The starting design is a 72-residue minibinder directed at a kininogen-type cystatin domain of kininogen from Atlantic salmon, Salmo salar.

Target sequence: CDDKDVEAAVDLALVKYNQKLPYGNQLALYQILESSKAQNDSCTQYFVEFNSRVTDCPAGGDKVWRDCDYLPTGNKVPRPCKATVHMSETDKKVLAVFCDPVEAP

Starting binder sequence: SDLILRFRPGDPDMSLEERIEEARRLFERFKRRVEEKYGPLAAEMLQRTFDAFVEAMRRNGPGDYQLMLFHD

Folding the sequences together gives this model.
Amino acid sequence: CDDKDVEAAVDLALVKYNQKLPYGNQLALYQILESSKAQNDSCTQYFVEFNSRVTDCPAGGDKVWRDCDYLPTGNKVPRPCKATVHMSETDKKVLAVFCDPVEAP
Amino acid sequence: SDLILRFRPGDPDMSLEERIEEARRLFERFKRRVEEKYGPLAAEMLQRTFDAFVEAMRRNGPGDYQLMLFHD
């Protein structure tokens, strides 16, 4: 079973979250808060908690979150996110992700 | 193949508790499929994410919530 970096699990979760956004702007990683893993001989299951921030990239665009700038410097309240990610040698799968809603400005 | 549990502001026919119960019913079906394909450890970790989603809905109240569940 492959152990994968927590950072890789968070990256996958954000990519999938952003790909499925129906409107608004993409989120980018701000801070990884916590992680847990459960491992057997074949694979690792991650539960990750992280904060993200809204960026200037629209939902549905072709940029990945790493290439997006955080929106304005005035209010930088992070949005808490949580995800479950499955990883093995042959399969990397985000099983679930959600991020807290934020009020529109 | 993907399931997005979305609760938007202004759905007048369901209370918060009714939304949670509907979400739980759909989640349990998804969780059984995850357990069959990825094993009980995956289902347990998935349960943690669902529990956090419910807590967030209870803490923040009505809002535009999305729990994204990815099958396949």

The binder lays its second helix across the target's β-sheet. Along this helix, M45 rests against target residues S36 to A38 and Q45, T49 sits among target F47, T84, A96 and F98, and F53 and A56 also meet F98. The binder's second strand pairs with a target strand, through backbone hydrogen bonds from M68 to target V97 and from F70 to target L95.

All structures and effects on binding described here are computed, and none has been measured. Each candidate is made from the best design so far and compared with it. Edits always refer to binder residues.

## Candidate 1

L46Y/A56L/Y65F/Q66S leaves predicted binding essentially unchanged. On the second helix, tyrosine 46 keeps the contact with target L95 and adds A96, while leucine 56 reaches beyond target F98 to D100 and P101. The strand edits alter little. The larger side chains touch more of the target without a net benefit, and the starting design is retained.

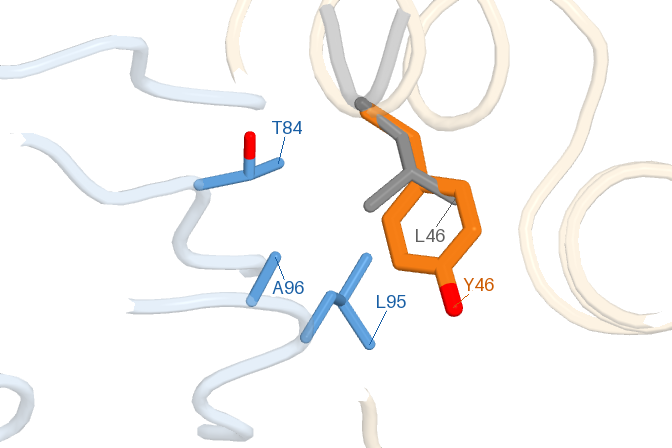
L46Y beside target T84, L95 and A96, with the old side chain in gray, the new one in orange and target residues in blue. Here and below, any dashes link polar atoms that lie close in one sampled model; only those that persist from model to model count as bonds in the text.

## Candidate 2

A42Y is predicted to impair binding severely. The original alanine, on the second helix, lies against target Q45. Tyrosine extends to target C43, H86 and L95 and forms hydrogen bonds, but binder Y38 loses its own hold on H86 and L95. The new ring probably competes for space that a neighbor already fills well.

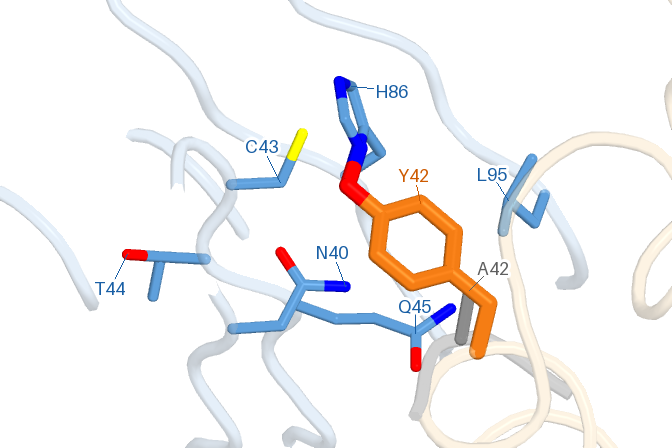
A42Y among target C43, Q45, H86 and L95.

## Candidate 3

With F30V/F53Y/D64W, the modelled interface is about as good as before. Tryptophan at loop position 64 trades a hydrogen bond to target Y23 for packing against it, and tyrosine 53 meets target F98 as phenylalanine does. Position 30 gives up only a glancing contact with target L95. These exchanges appear tolerable, but none is kept.

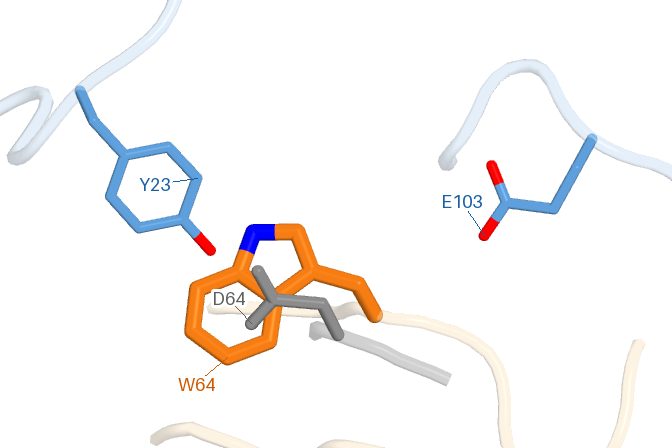
D64W with target Y23 and E103.

## Candidate 4

R6M/T49M/F53V/D72W has little net effect on predicted binding. Methionine 49 loses threonine's hydrogen bond to target T84 but spreads farther over the sheet, adding K82, A83 and V97. Valine 53 still reaches target F98, and tryptophan 72 lies against target K93 in place of a backbone hydrogen bond. Gains and losses may cancel here.

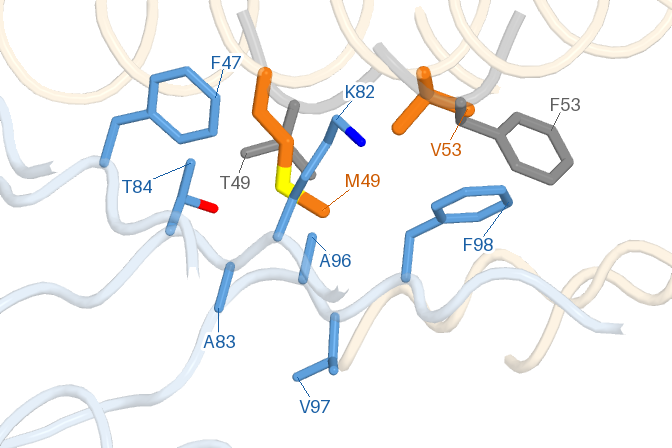
T49M and F53V over target F47, T84, A96 and F98.

## Candidate 5

The modelled interface deteriorates with D2Y/T49S/L67I. Serine 49 preserves hydrogen bonding to target T84 but, lacking threonine's methyl group, loses A96 and F98. Tyrosine 2 replaces a salt bridge to target K20 with simple packing, while position 67 stays on target F98. Either the lost nonpolar contact or the lost charge pair could be responsible.

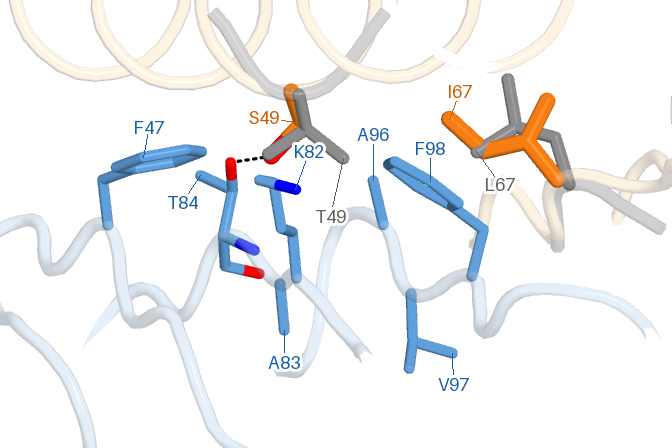
T49S and L67I near target F47, T84, A96 and F98.

## Candidate 6

E21A/K37E/T49V/G63Q is predicted to improve binding. Valine has nearly the shape of threonine, with a methyl group in place of the hydroxyl. At position 49 it gives up the hydrogen bond to target T84 and the contact with F98, keeps F47 and A96, and gains K82 and A83. This largely nonpolar patch may suit it better.

Glutamine 63 also brings a loop into contact with target P101, whereas positions 21 and 37 on the first helix make no lasting contact. The credit cannot be assigned to any one edit, and all four are carried forward.

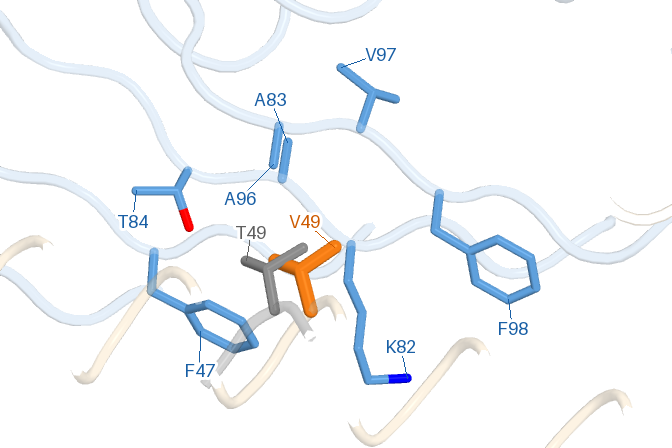
T49V amid target F47, K82, A83, T84 and A96.

## Candidate 7

With N60L, the modelled interface improves. Asparagine at this position, late in the second helix, has no stable partner on the target, but leucine lies against target D100 and P101. A proline ring offers a good nonpolar surface for an aliphatic side chain, so the edit probably extends the helix's footprint. N60L joins the best design so far.

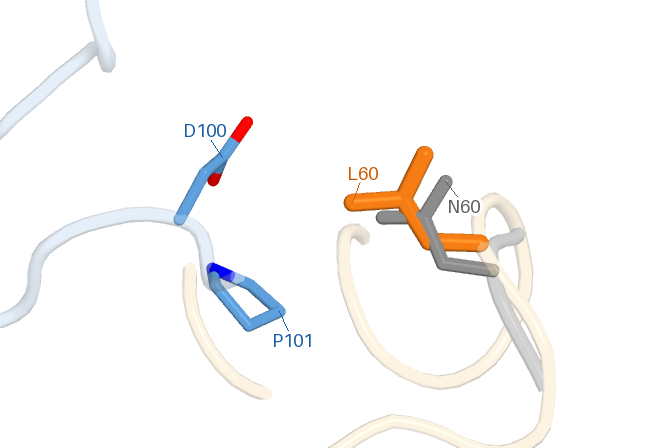
N60L next to target D100 and P101.

## Candidate 8

M45F/A56N/L67W is predicted to impair binding greatly. Phenylalanine 45 keeps methionine's target partners, asparagine 56 adds a hydrogen bond to target D100, and tryptophan 67 reaches target Y17, L21 and P22, where leucine only skims V97 and F98. Meanwhile, binder L46 parts from target L95 and binder R6 from target Y23. The bulky rings may disturb how the binder sits, although the contacts do not clearly explain so large a decline.

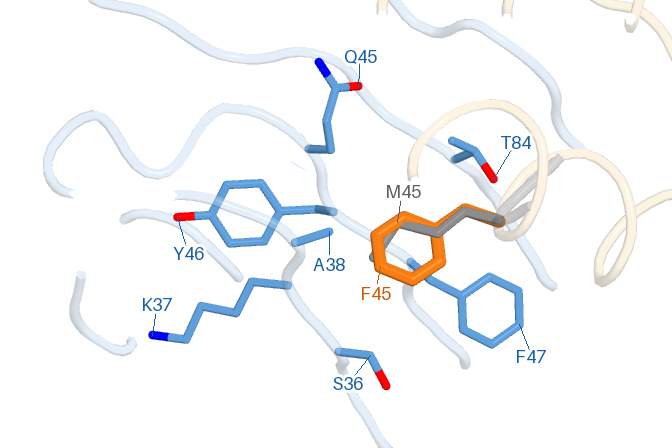
M45F against target S36, K37, A38, Q45 and F47.

## Candidate 9

V49I/Y65V/F70E/H71W makes the modelled interface deteriorate sharply. Binder F70 lies against target K16, K20 and V94, presumably using the hydrocarbon stems of the lysines. Glutamate forms a salt bridge with K16 but forfeits that packing. Isoleucine 49 adds target K82 and T84, valine 65 retains tyrosine's partners, and tryptophan 71 finds none. Loss of the ring at 70 is a plausible contributor, though it is not isolated here.

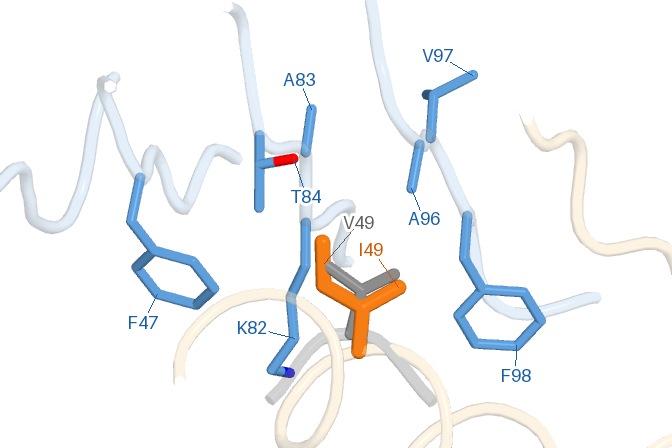
V49I with target F47, K82, A83, T84 and A96.

## Candidate 10

Predicted binding holds steady with D72N. The binder's terminal aspartate forms a salt bridge with target K93, and asparagine substitutes a hydrogen bond and packing against the same lysine. A neutral polar group seems to serve about as well as a charge here. The best design so far keeps D72.

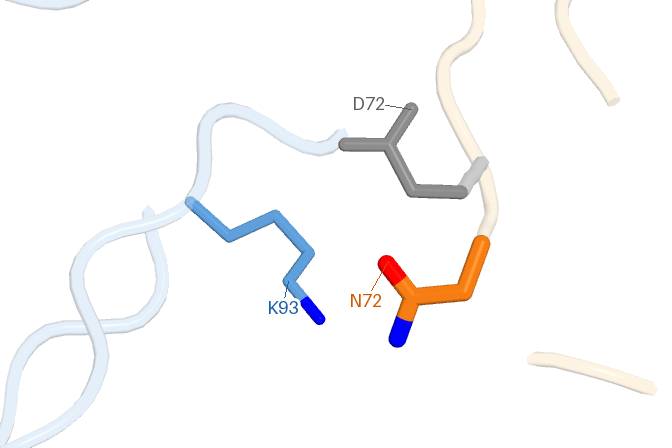
D72N beside target K93.

## Candidate 11

M45A/V49W/F53M/L67F is predicted to impair binding. Alanine 45 is too short to span the surface that methionine covers on target S36 to A38 and Q45 to F47. Tryptophan 49 touches more of the sheet than valine and hydrogen-bonds to the backbone of target K82, while residues 53 and 67 both meet target F98. Bulk added on one helical turn apparently does not make up for what is removed from its neighbors.

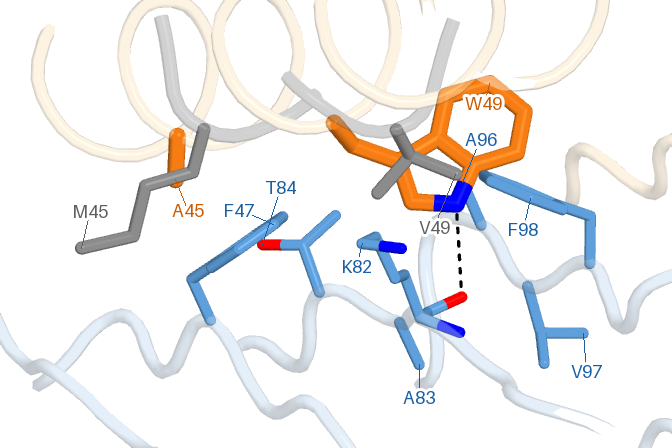
V49W and M45A with target F47, K82, T84 and F98.

## Candidate 12

The modelled interface deteriorates when F53V is made alone. Both side chains contact target F98, so the difference probably lies in the quality of the packing, with a broad ring covering F98 better than a small branched group. The same edit shows no net cost in candidate 4, where the accompanying edits, including a methionine at 49 that also reaches F98, may compensate.

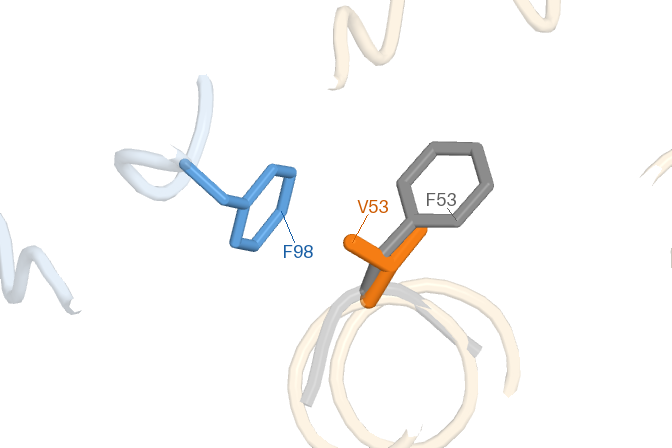
F53V facing target F98.

## Candidate 13

L41S/M45I/L67Y is predicted to impair binding substantially. Isoleucine 45 lacks methionine's reach and loses target S36, K37 and Y46. Serine 41 only grazes target A38, on which leucine rests, and tyrosine 67 gains contact with target A96 and F98. Together with candidates 8 and 11, this suggests that a long, flexible side chain suits position 45, although all three also change L67.

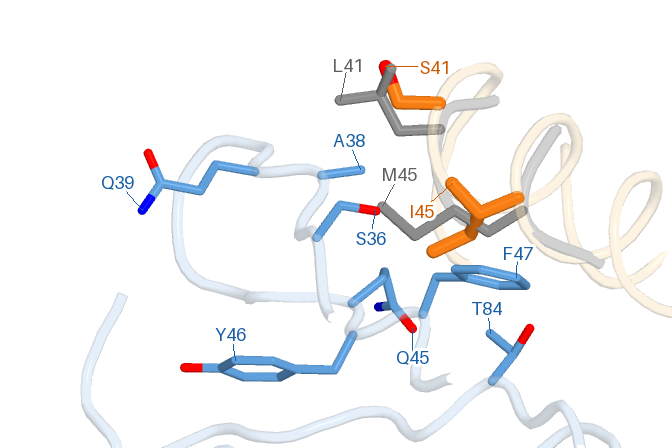
M45I and L41S near target S36, A38, Q45, Y46 and F47.

## Candidate 14

With F70Q, the modelled interface deteriorates. The backbone hydrogen bond to target L95 survives, and glutamine adds a hydrogen bond to target K16, but the ring's packing against K16, K20 and V94 disappears. As a single edit, this supports the inference that a polar bond to these lysines is a poor exchange for nonpolar cover.

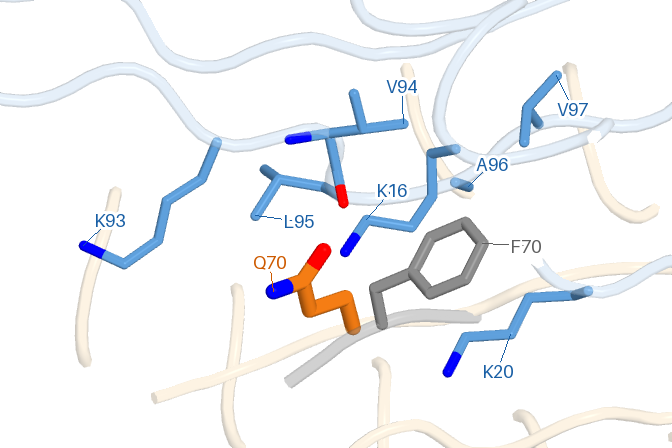
F70Q among target K16, K20, V94 and L95.

## Candidate 15

Q63W is predicted to impair binding. Glutamine in this loop touches target P101 and V102, whereas tryptophan touches P101 and A104. The adjacent binder residue, D64, loses its hydrogen bond to target Y23, which suggests that the loop shifts unfavorably to accommodate the large ring.

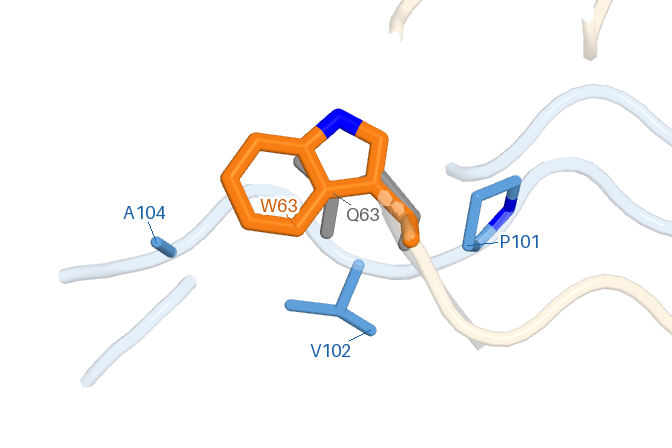
Q63W alongside target P101, V102 and A104.

## Candidate 16

V34W/M68L/F70A makes no appreciable difference to predicted binding. Alanine 70 loses the ring's contacts, but leucine 68 now covers target K16 as well as K20, though it leaves Y17. On the first helix, tryptophan 34 lies against target K93 and L95, where valine scarcely reaches. Both backbone hydrogen bonds of the strand persist. Other residues thus seem able to stand in for F70, but the edits bring no gain and are not adopted.

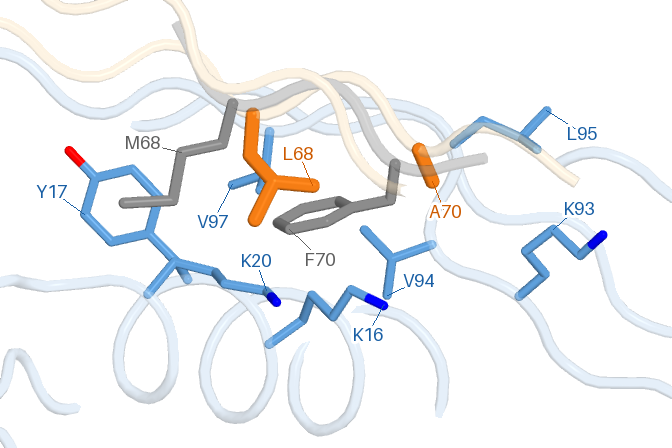
M68L and F70A with target K16, Y17, K20, L95 and V97.

## Candidate 17

R6L/P9K/V49T/Q66E causes the modelled interface to deteriorate. Threonine 49 regains its hydrogen bond to target T84 and its contact with F98, but loses A83. Leucine 6, on the first strand, cannot make arginine's hydrogen bond to target Y23, and positions 9 and 66 have little or no contact. The result fits a preference for valine at 49 without proving it.

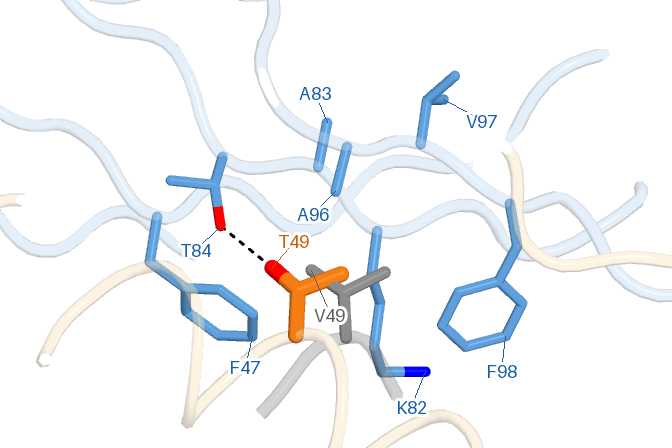
V49T over target F47, A83, T84, A96 and F98.

## Candidate 18

P12S/L26R/L41A is predicted to improve binding slightly. Positions 12 and 26 have no persistent target contact before or after, and alanine 41 largely withdraws from target A38. Farther along the second helix, binder L46 gains target A96. The helix may settle a little differently, but the contacts offer no clear explanation. All three edits are kept.

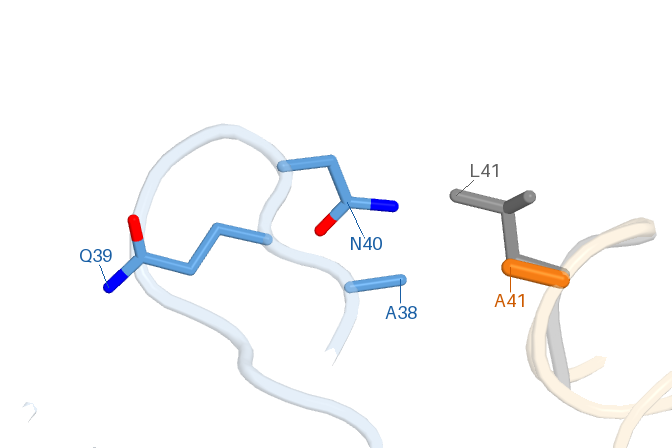
L41A near target A38, Q39 and N40.

## The resulting design

Candidate 18 is the best design overall. It carries P12S/E21A/L26R/K37E/L41A/T49V/N60L/G63Q, its interface is modelled with confidence, and it is predicted to bind far better than the starting design.

Final binder sequence: SDLILRFRPGDSDMSLEERIAEARRRFERFKRRVEEEYGPAAAEMLQRVFDAFVEAMRRLGPQDYQLMLFHD

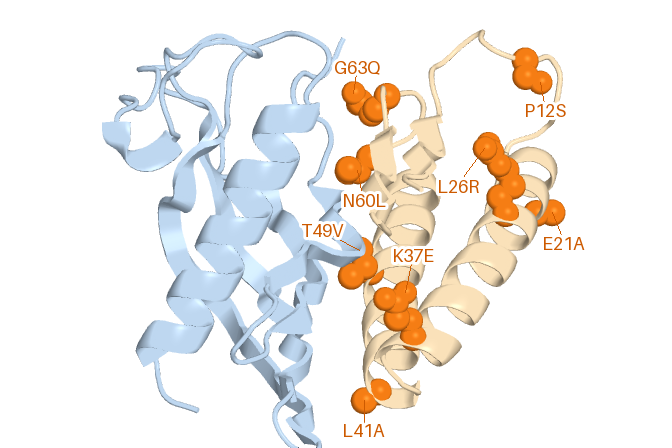
The final complex, with the target in pale blue, the binder in pale orange and side chains that differ from the start as orange spheres.

For this target, the predictions favor a largely nonpolar helix face laid across the sheet. Single edits give the clearest evidence: alanine over tyrosine at binder position 42, an aromatic ring at 53 against target F98, and leucine at 60 against target D100 and P101. Combined edits point less firmly to flexible methionine at 45 and compact valine at 49, over target F47 and its neighbors.

Beside the helix, the favored designs pair the backbone of binder residues 68 and 70 with target V97 and L95, and provide nonpolar cover for target K16 and K20, from F70 or possibly a neighbor. At the periphery, binder position 72 can meet target K93 with either aspartate or asparagine.

The predictions argue against large rings at binder positions 42 and 63, against polar replacements for F70, and against shrinking F53 or, more tentatively, replacing M45. An extra hydrogen bond or a wider spread of contacts is no assurance of better predicted binding, particularly when it displaces existing packing.